# A minibinder against an Erysipelotrichales DNA recombinase

The chemical problem at this site is how to cover a long, greasy, mostly helical surface that has charges set into it and around its edges. The target is a DNA recombinase from Erysipelotrichales, possibly just one domain of it. A binder has to bury its leucines, valines and methionines while leaving the neighbouring aspartates, glutamates and lysines either a partner or access to water.

Target sequence: MTTENSVIVGYARVSSRDQNLDRQIMQLLPLITNERYLFQDKQSGRNFDRPEYQRMKDFLRRGDTLIICSLDRLGRNATEMEKEWKELTDRGIYLRVLDMPILDTKPGQDTMNQLVSKVVFDLLSYIAQMEREKIRERQREGIAAAKKAGRPTGRPRIEFPKNWAEIIKQYESGDITAQKAQQDLNLKPGTFYNLLRRYRKR

Starting minibinder, 82 residues: DEKFFKKLLIAFVKKFAKEHKLSKKEEKKLFRVLNRNFDSIEALVYLYVKNNKGEENFEKYVLKFLKSLFDGLGSFFFKFLQ

Here is the predicted structure of the unmutated complex.
């Protein structure tokens, strides 16, 4: 239900380029109800917190309109964009996306809004699935490359201690016991015999 | 005409898959998603044509709609899958 008291809210988010933020603001200001309904986040380094986005979501009420310049203002990846789109539209918030006006939802156009939301949701789900599959594929390729290089997956190969040759010479000549050799090398018995086996196969 | 719209949709999917180097599996999945939404997309085009009566014919508006949709999808693909 659209009320006479509904408002039009704008959200902008930029990384470190001030010029891009100014452009978003210039596009949004003429379209929002009041300049105080413009919420802005600046990404600082690797900090992806968006406190103004959360304040904006708390401010929004059923029947309000949110205007953003691009759909990617809703999230860092397709999964987040999908979640935010669904949450906002389920709450009865109308969305306008300036670089894709075909995605706009509007008060009093329930049939059109439902069709838009269905298409957007399915497309975002497709992109989210592809994103997850590409991440999995890269992980498999990294594991396969490690196996081809002869490196143990997830476990580094134990190196011979610096004093290995000296202590093993004493051990094999009978001068010290296996227990003494393990102590001098600072090795557990299993590691000691594992390294000894490797050494003798040389 | 429904046949015209469907042929054009298929052509856009194939062009998109080639441009973004989608696997055959990824392309087939995209086609299924868009085919599942065919009635919704067609309804959206009819509503947009109704709202713009007297300016453009149906075929021109279908092309404009599909270009806008796939340009947006390509933007997301570039941002999130590169």
């Amino acid at each position: 239900m659209t009320t006479e008291n509904s408002v039009i809210v704008g959200y902008a988010r930029v990384s470190s380029r001030d010029q891009n933020l100014d452009r978003q603001i210039m596009q949004l200001l003429p379209l929002i109800t009041n300049e105080r309904y413009l919420f802005q986040d600046k990404q600082s380094g690797r900090n992806f917190d968006r406190p103004e986005y959360q304040r904006m979501k708390d401010f929004l009420r059923r029947g309000d309109t949110l205007i953003i310049c691009s759909l990617d203002r809703l999230g860092r990846n397709a999964t987040e964009m999908e979640k935010e789109w669904k949450e906002l539209t389920d709450r009865g918030i109308y969305l306008r996306v300036l670089d894709m006006p075909i995605l706009d939802t509007k008060p009093g156009q329930d049939t059109m809004n439902q069709l838009v939301s269905k298409v957007v949701f399915d497309l975002l789900s497709y992109i989210a699935q592809m994103e997850r599959e590409k991440i999995r594929e890269r992980q498999r390729e990294g594991i396969a490359a490690a196996k081809k290089a002869g490196r143990p997956t997830g476990r580094p190969r134990i190196e011979f201690p610096k004093n290995w040759a000296e202590i093993i010479k004493q051990y094999e000549s009978g001068d010290i016991t296996a227990q003494k050799a393990q102590q001098d090398l600072n090795l557990k018995p299993g590691t000691f015999y594992n390294l000894l086996r490797r050494y003798r196969k040389r | 005409d429904e046949k015209f719209f469907k042929k054009l949709l298929i052509a856009f999917v194939k062009k998109f898959a080639k441009e973004h180097k989608l696997s055959k599996k990824e392309e087939k999945k995209l086609f299924r998603v868009l085919n599942r939404n065919f009635d919704s997309i067609e309804a959206l085009v009819y509503l947009y044509v109704k709202n713009n009566k007297g300016e453009e014919n149906f075929e021109k508006y279908v092309l404009k709609f599909l270009k806008s949709l796939f340009d947006g999808l390509g933007s997301f693909f570039f941002k999130f899958l590169q």

The structures here are computed models, so every effect on binding is a prediction rather than a measurement.

The binder's second helix runs along the target from Met112 to Met130, meeting target Asp122 with Arg36 and Asn37. Its third helix brings Phe76, Phe77, Phe80 and Leu81 to a patch that includes target Met81, Ile127 and Met130. Each mutant is made from, and compared with, the best design so far, which I call the parent.

## The tip of helix 3 and the middle of helix 2

Changing leucine 81 to valine is predicted to be helpful. At the end of helix 3, the valine lies against the same target residues as the leucine: Met130, Glu131 and Lys134. The gains are elsewhere, with binder Phe77 reaching target Ile127 and binder Leu44 reaching target Met112. Perhaps the shorter side chain lets the helices settle closer. This mutant becomes the parent.

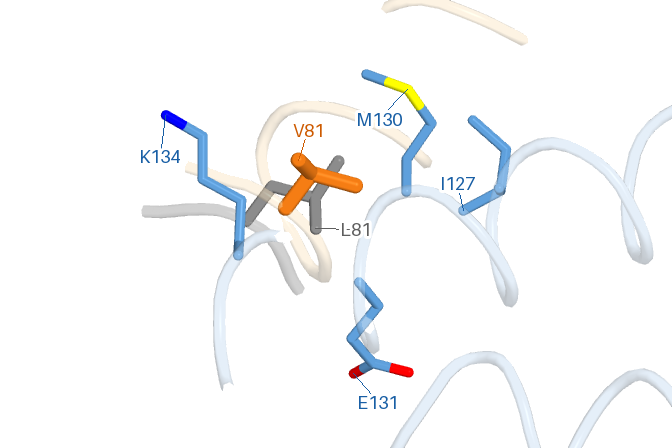
Leucine 81 to valine, with the old side chain in gray, the new one in orange, and target Ile127, Met130, Glu131 and Lys134 in blue. Each close-up shows one of several predicted models, with close polar atoms joined by dashes; the text follows the consensus of the predictions, so the two can differ.

Valine 33 to isoleucine is predicted to be very harmful. In the parent, Val33 sits midway along helix 2 against target Asp122, Leu123 and Tyr126. The mutant cannot be placed reliably on the target, so there are no new contacts to explain why one extra carbon costs so much in this background. Valine stays.

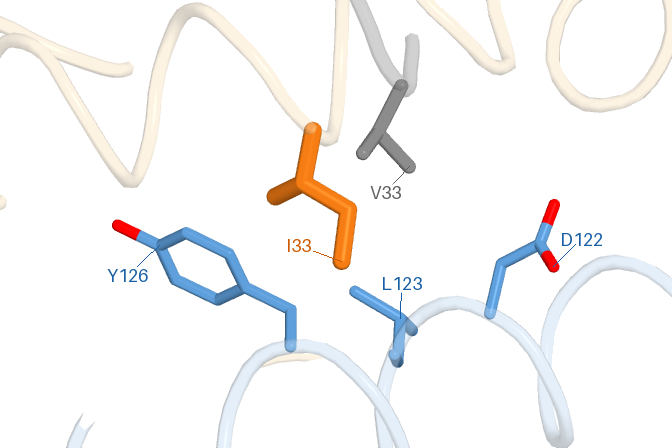
Valine 33 to isoleucine, beside target Asp122, Leu123 and Tyr126.

For phenylalanine 80 to asparagine, the predicted effect is severely harmful. The ring covers target Asp72, Asn77 and Met81, whereas the asparagine rests only on target Glu131. Binder Asn37, Leu73 and Lys79 also lose their respective contacts with target Val119, Leu123 and Ser70. A small amide probably cannot replace that broad nonpolar surface, and the parent is kept.

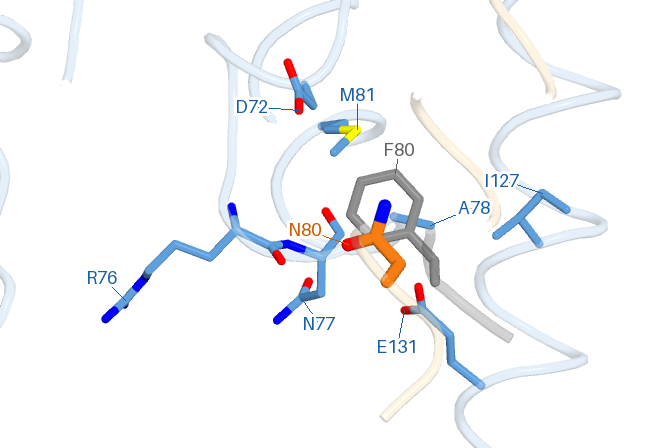
Phenylalanine 80 to asparagine, among target Asp72, Asn77, Met81 and Glu131.

## Helix 2 along target Asp122 and Tyr126, and its helix 3 neighbours

Together, lysine 29 to serine, alanine 43 to leucine and lysine 79 to tyrosine are predicted to be very harmful. In the parent, Lys29 lies on target Tyr126 and hydrogen-bonds to Gln129, Ala43 grazes target Leu115, and Lys79 hydrogen-bonds to target Ser70. Losing the lysines' long polar reach may matter, but the mutant has no dependable binding geometry and the blame cannot be divided. All three are dropped.

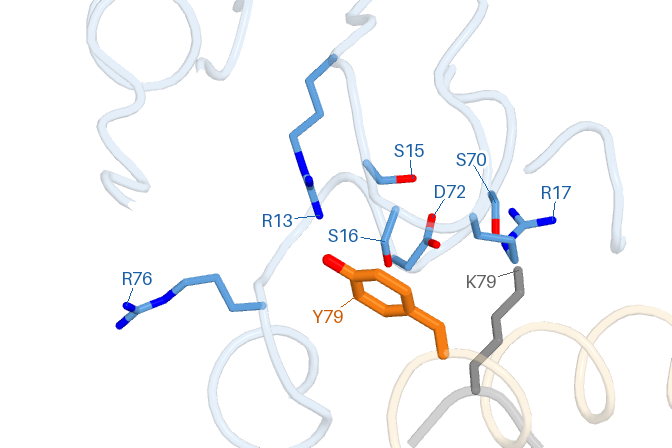
Lysine 79 to tyrosine, near target Arg13, Ser70, Asp72 and Arg76.

Pairing valine 33 to alanine with phenylalanine 65 to tyrosine is predicted to be strongly harmful. Alanine would offer less surface to target Asp122, Leu123 and Tyr126, while tyrosine adds a hydroxyl to a ring that rests on target Ile102. Either could be why the model finds no convincing placement, and neither is kept.

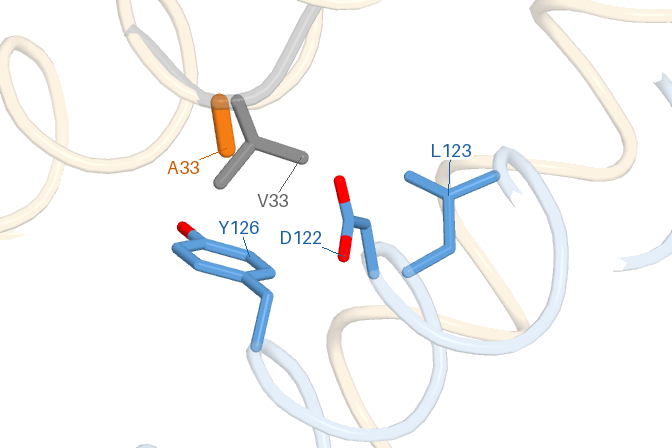
Valine 33 to alanine, laid onto the parent's pose beside target Asp122, Leu123 and Tyr126.

The mutant with asparagine 37 to arginine and phenylalanine 65 to isoleucine also comes out as very harmful in the prediction. Binder Asn37 hydrogen-bonds to target Lys118 and Asp122 and touches Val119. Arginine might suit the aspartate, but it is much longer and brings positive charge toward the lysine. With the ring against target Ile102 also gone and the complex uncertain, the cause stays open. The parent stands.

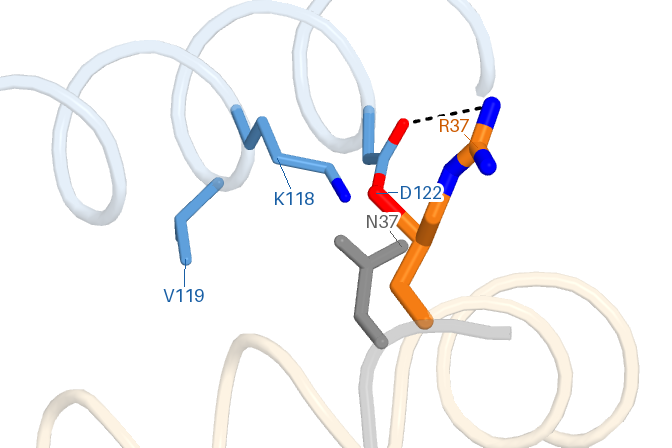
Asparagine 37 to arginine, facing target Lys118, Val119 and Asp122.

Glutamate 26 to isoleucine, asparagine 37 to aspartate and phenylalanine 77 to glutamate are jointly predicted to be very harmful. The parent's Glu26 lies on target Met130 and has a backbone hydrogen bond with Tyr126, and its Phe77 covers target Ile127 and Met130. A carboxylate would plausibly be costly on that greasy patch, and aspartate at 37 would face target Asp122 with like charge. Without a trustworthy pose these remain inferences, and the set is discarded.

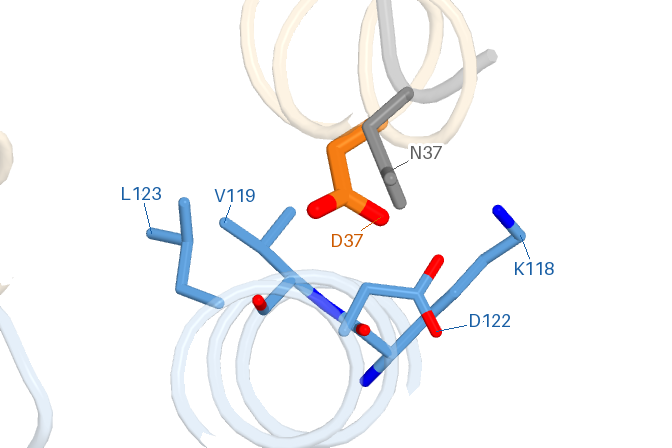
Asparagine 37 to aspartate, superimposed on the parent's pose near target Lys118, Val119, Asp122 and Leu123.

On its own, leucine 30 to arginine is predicted to be severely harmful. Binder Leu30 leans on target Tyr126, and with arginine the binder no longer docks in a well-defined way. I suspect the position is too sheltered from water to accept a charge. Leucine is retained.

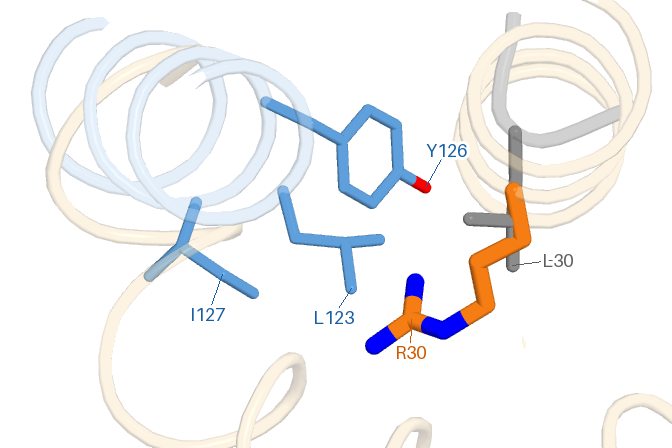
Leucine 30 to arginine, laid onto the parent's pose next to target Leu123, Tyr126 and Ile127.

Combining glutamate 26 to threonine, arginine 36 to histidine and glutamine 82 to arginine is predicted to be highly harmful. Histidine, shorter and mostly neutral, is unlikely to keep the salt bridge from binder Arg36 to target Asp122, and threonine has less reach toward target Met130. The binder's terminal Gln82 has no stable contact to lose. The mutant's placement is too uncertain to separate these effects, and none goes forward.

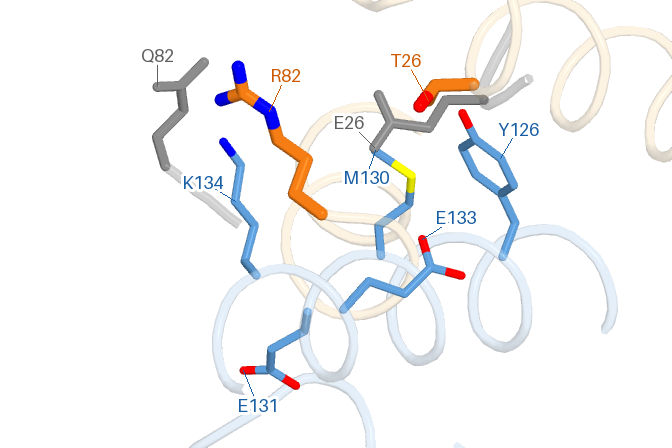
Glutamate 26 to threonine and glutamine 82 to arginine, overlaid on the parent's pose with target Tyr126, Met130, Glu133 and Lys134.

## The two ends of the interface

Leucine 47 to methionine with asparagine 51 to glutamine is predicted to be helpful. Near the end of helix 2, Leu47 touches only target Met112, while the flexible methionine spreads over Thr111, Met112 and Leu115. Binder Gln51 just brushes target Gln109 and Met112, where asparagine makes no lasting contact. The added reach seems to outweigh the contacts that binder Leu73 and Phe76 lose with target Leu123 and Leu124. Both mutations enter the parent and share the credit.

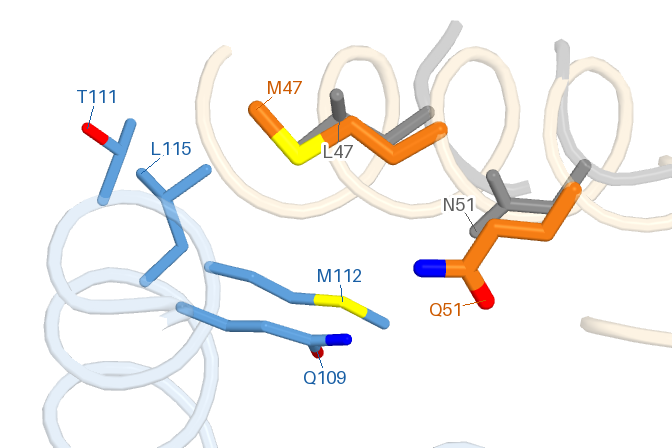
Leucine 47 to methionine and asparagine 51 to glutamine, against target Gln109, Thr111, Met112 and Leu115.

In this new parent, phenylalanine 80 to asparagine is predicted to be harmful. The ring's packing against target Asp72, Arg76, Asn77 and Met81 gives way to glancing contacts with Arg76, Asn77 and Glu131. Binder Phe76 also comes off target Met100, and binder Val81 off target Met130. The penalty is smaller than before, but it again suggests a need for bulk here, so Phe80 stays.

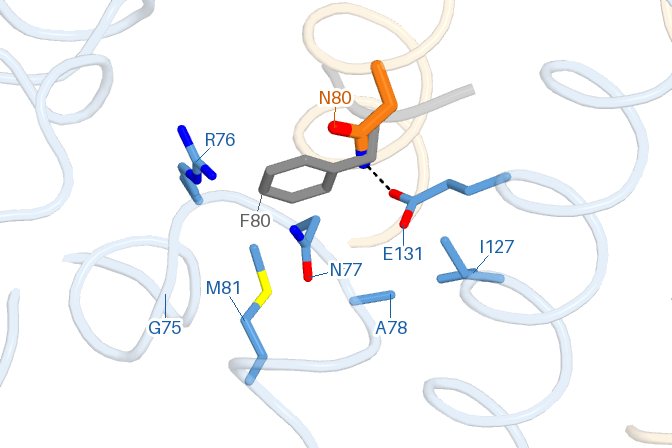
Phenylalanine 80 to asparagine, surrounded by target Arg76, Asn77, Met81 and Glu131.

Alanine 43 to serine, leucine 69 to asparagine and valine 81 to alanine make a combination predicted to be very harmful. In the parent, Ala43 skims target Leu115 and Leu69 rests on target Leu123. Binder Val81 meets target Met130, Glu131 and Lys134, with a backbone hydrogen bond to Arg138. Each mutation adds polarity or removes nonpolar surface, which may be why no credible complex emerges. The parent is unchanged.

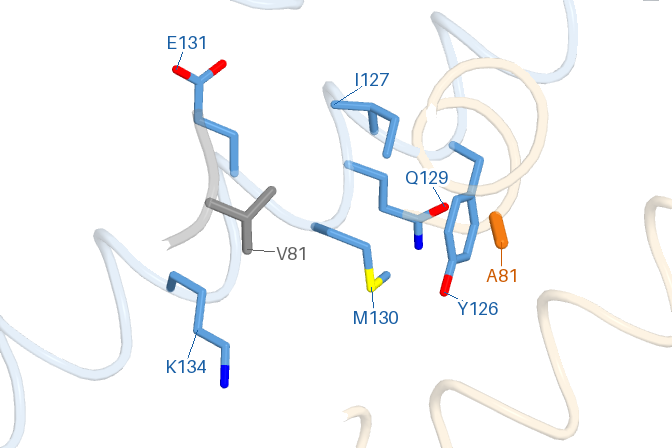
Valine 81 to alanine, laid onto the parent's pose by target Met130, Glu131 and Lys134.

Leucine 34 to methionine, alanine 43 to glutamine and leucine 44 to isoleucine make a combination predicted to be helpful. Binder Gln43 sits against target Leu115, which alanine hardly reaches, presumably by using its methylene groups. Binder Met34 still only grazes target Leu123, and Ile44 keeps the contacts with target Leu115 and Val116. Elsewhere, binder Phe76 gains target Ile127, Met47 loses target Leu115, and Arg36 and Lys79 approach the like charges of target Lys118 and Arg73. Gln43 is the most visible local change, but nothing isolates its effect. All three are carried forward.

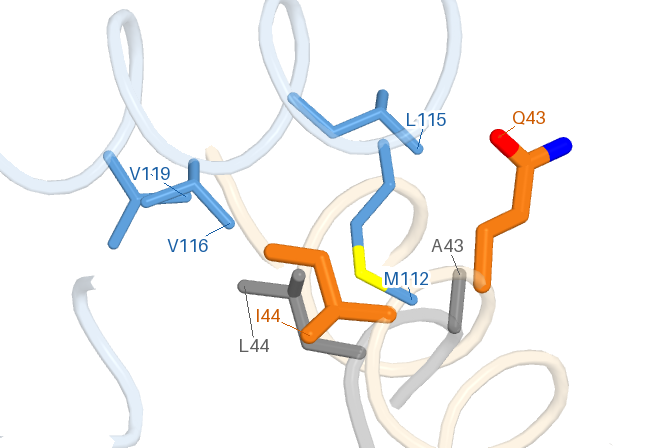
Leucine 44 to isoleucine and alanine 43 to glutamine, over target Met112, Leu115, Val116 and Val119.

## The charged rim

Glutamate 26 to glutamine is predicted to be harmless, with no real gain. Glutamine keeps both the backbone hydrogen bond with target Tyr126 and the packing against Met130, so the charge itself appears to matter little. The parent keeps its glutamate.

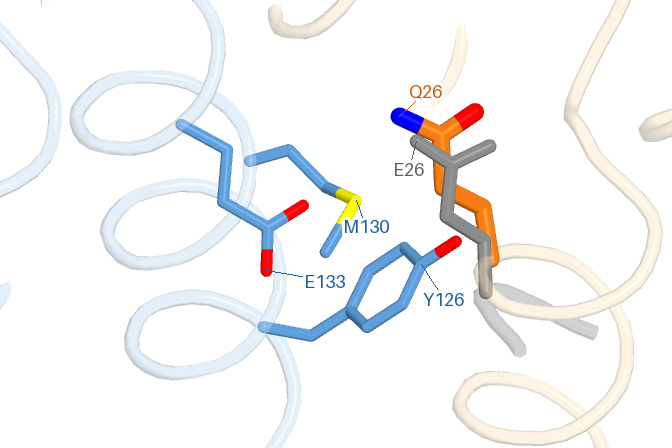
Glutamate 26 to glutamine, alongside target Tyr126, Met130 and Glu133.

With lysine 29 to arginine, phenylalanine 77 to tyrosine and lysine 79 to arginine, the predicted effect is neutral. Binder Arg29 stays on target Tyr126 and Gln129 and adds a salt bridge to Glu133. Binder Arg79 preserves the bridge to target Asp72 without the close approach to Arg73, while Tyr77 holds target Met130 but lets go of Ile127. Gains and losses may cancel, and none is adopted.

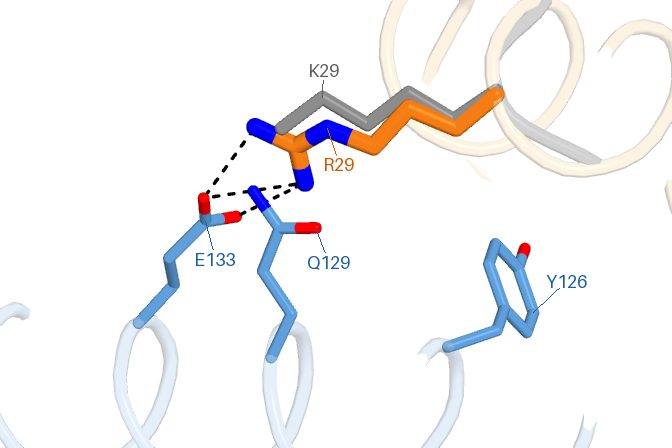
Lysine 29 to arginine, with target Tyr126, Gln129 and Glu133.

## The nonpolar face around target Val119 and Ile102

Valine 33 to isoleucine, now accompanied by isoleucine 41 to valine, is predicted to be harmless. Binder Ile33 adds target Leu123 to its contacts with Asp122 and Tyr126, and Val41 remains on target Val119. Other contacts shift: binder Leu22 and Met34 settle on target Met130 and Leu123, and Glu26 bridges to target Lys134, while Lys29 and Asn37 lose packing with target Gln129 and Asp122. The earlier penalty for Ile33 therefore depends on context. Either the smaller residue at 41 or the mutations inherited since could make room. With no net gain, the parent stays.

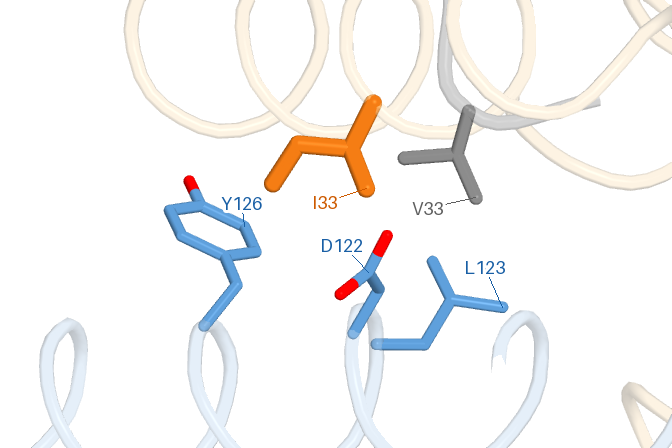
Valine 33 to isoleucine, against target Asp122, Leu123 and Tyr126.

Glutamine 51 to valine plus phenylalanine 65 to isoleucine is predicted to be harmful. Binder Val51 loses the light touch on target Gln109 and Met112, although binder Tyr48 now reaches that methionine. Binder Ile65 still meets target Ile102, perhaps less extensively than the ring. Either mutation could be responsible, and both are set aside.

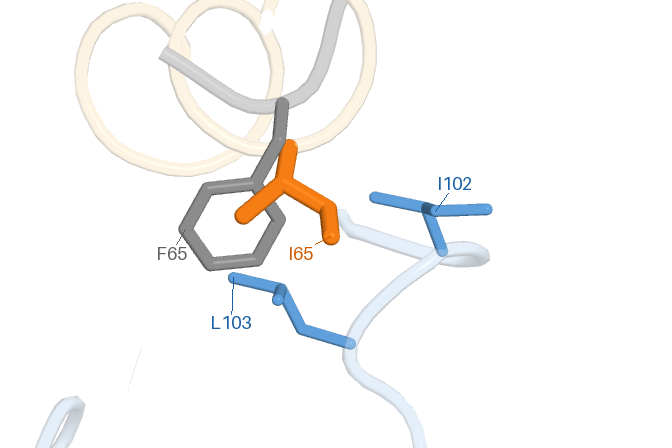
Phenylalanine 65 to isoleucine, next to target Ile102 and Leu103.

## The whole interface

The best design carries Met34, Gln43, Ile44, Met47, Gln51 and Val81, and is predicted to be a far better binder than the starting one.

Its sequence: DEKFFKKLLIAFVKKFAKEHKLSKKEEKKLFRVMNRNFDSIEQIVYMYVKQNKGEENFEKYVLKFLKSLFDGLGSFFFKFVQ

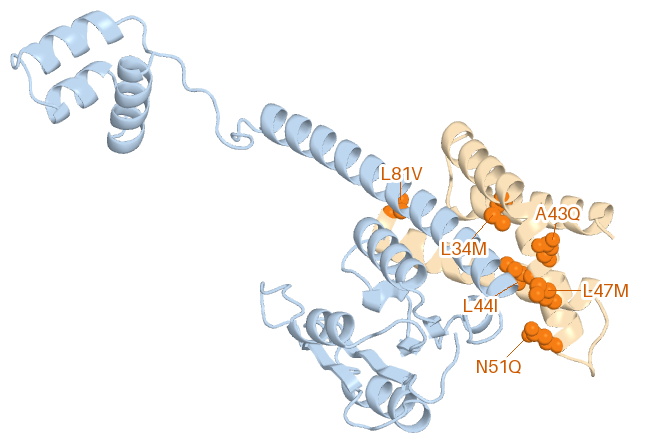
The final complex, with the target in pale blue, the binder in pale orange, and the side chains that differ from the start as orange spheres.

The predictions favor a continuous nonpolar face across both helices. On helix 3, that means aromatic bulk at binder positions 76, 77 and 80, over target Met81, Ile127 and Met130, with the clearest evidence for Phe80. Binder Phe65, Leu69 and Leu73 continue that face, and valine is preferred to leucine at 81. On helix 2, the models favor aliphatic side chains at 30, 33, 41 and 44, along the target ridge from Leu115 to Tyr126. Long, flexible ones at 43, 47 and 51 suit the region around target Met112 and Leu115, although they are tested only in combinations.

The favored designs also answer the target's acids, with binder Arg36 and Asn37 at target Asp122 and a positive residue at 79 for target Asp72. Conservative swaps at binder positions 26, 29, 77 and 79 appear tolerated. The changes to avoid, as predicted, are arginine at 30, a small polar residue at 80, and sets of mutations that make the nonpolar face polar or disturb the partners of target Asp122. Extra bulk at 33 is risky, because its predicted effect depends on the rest of the binder.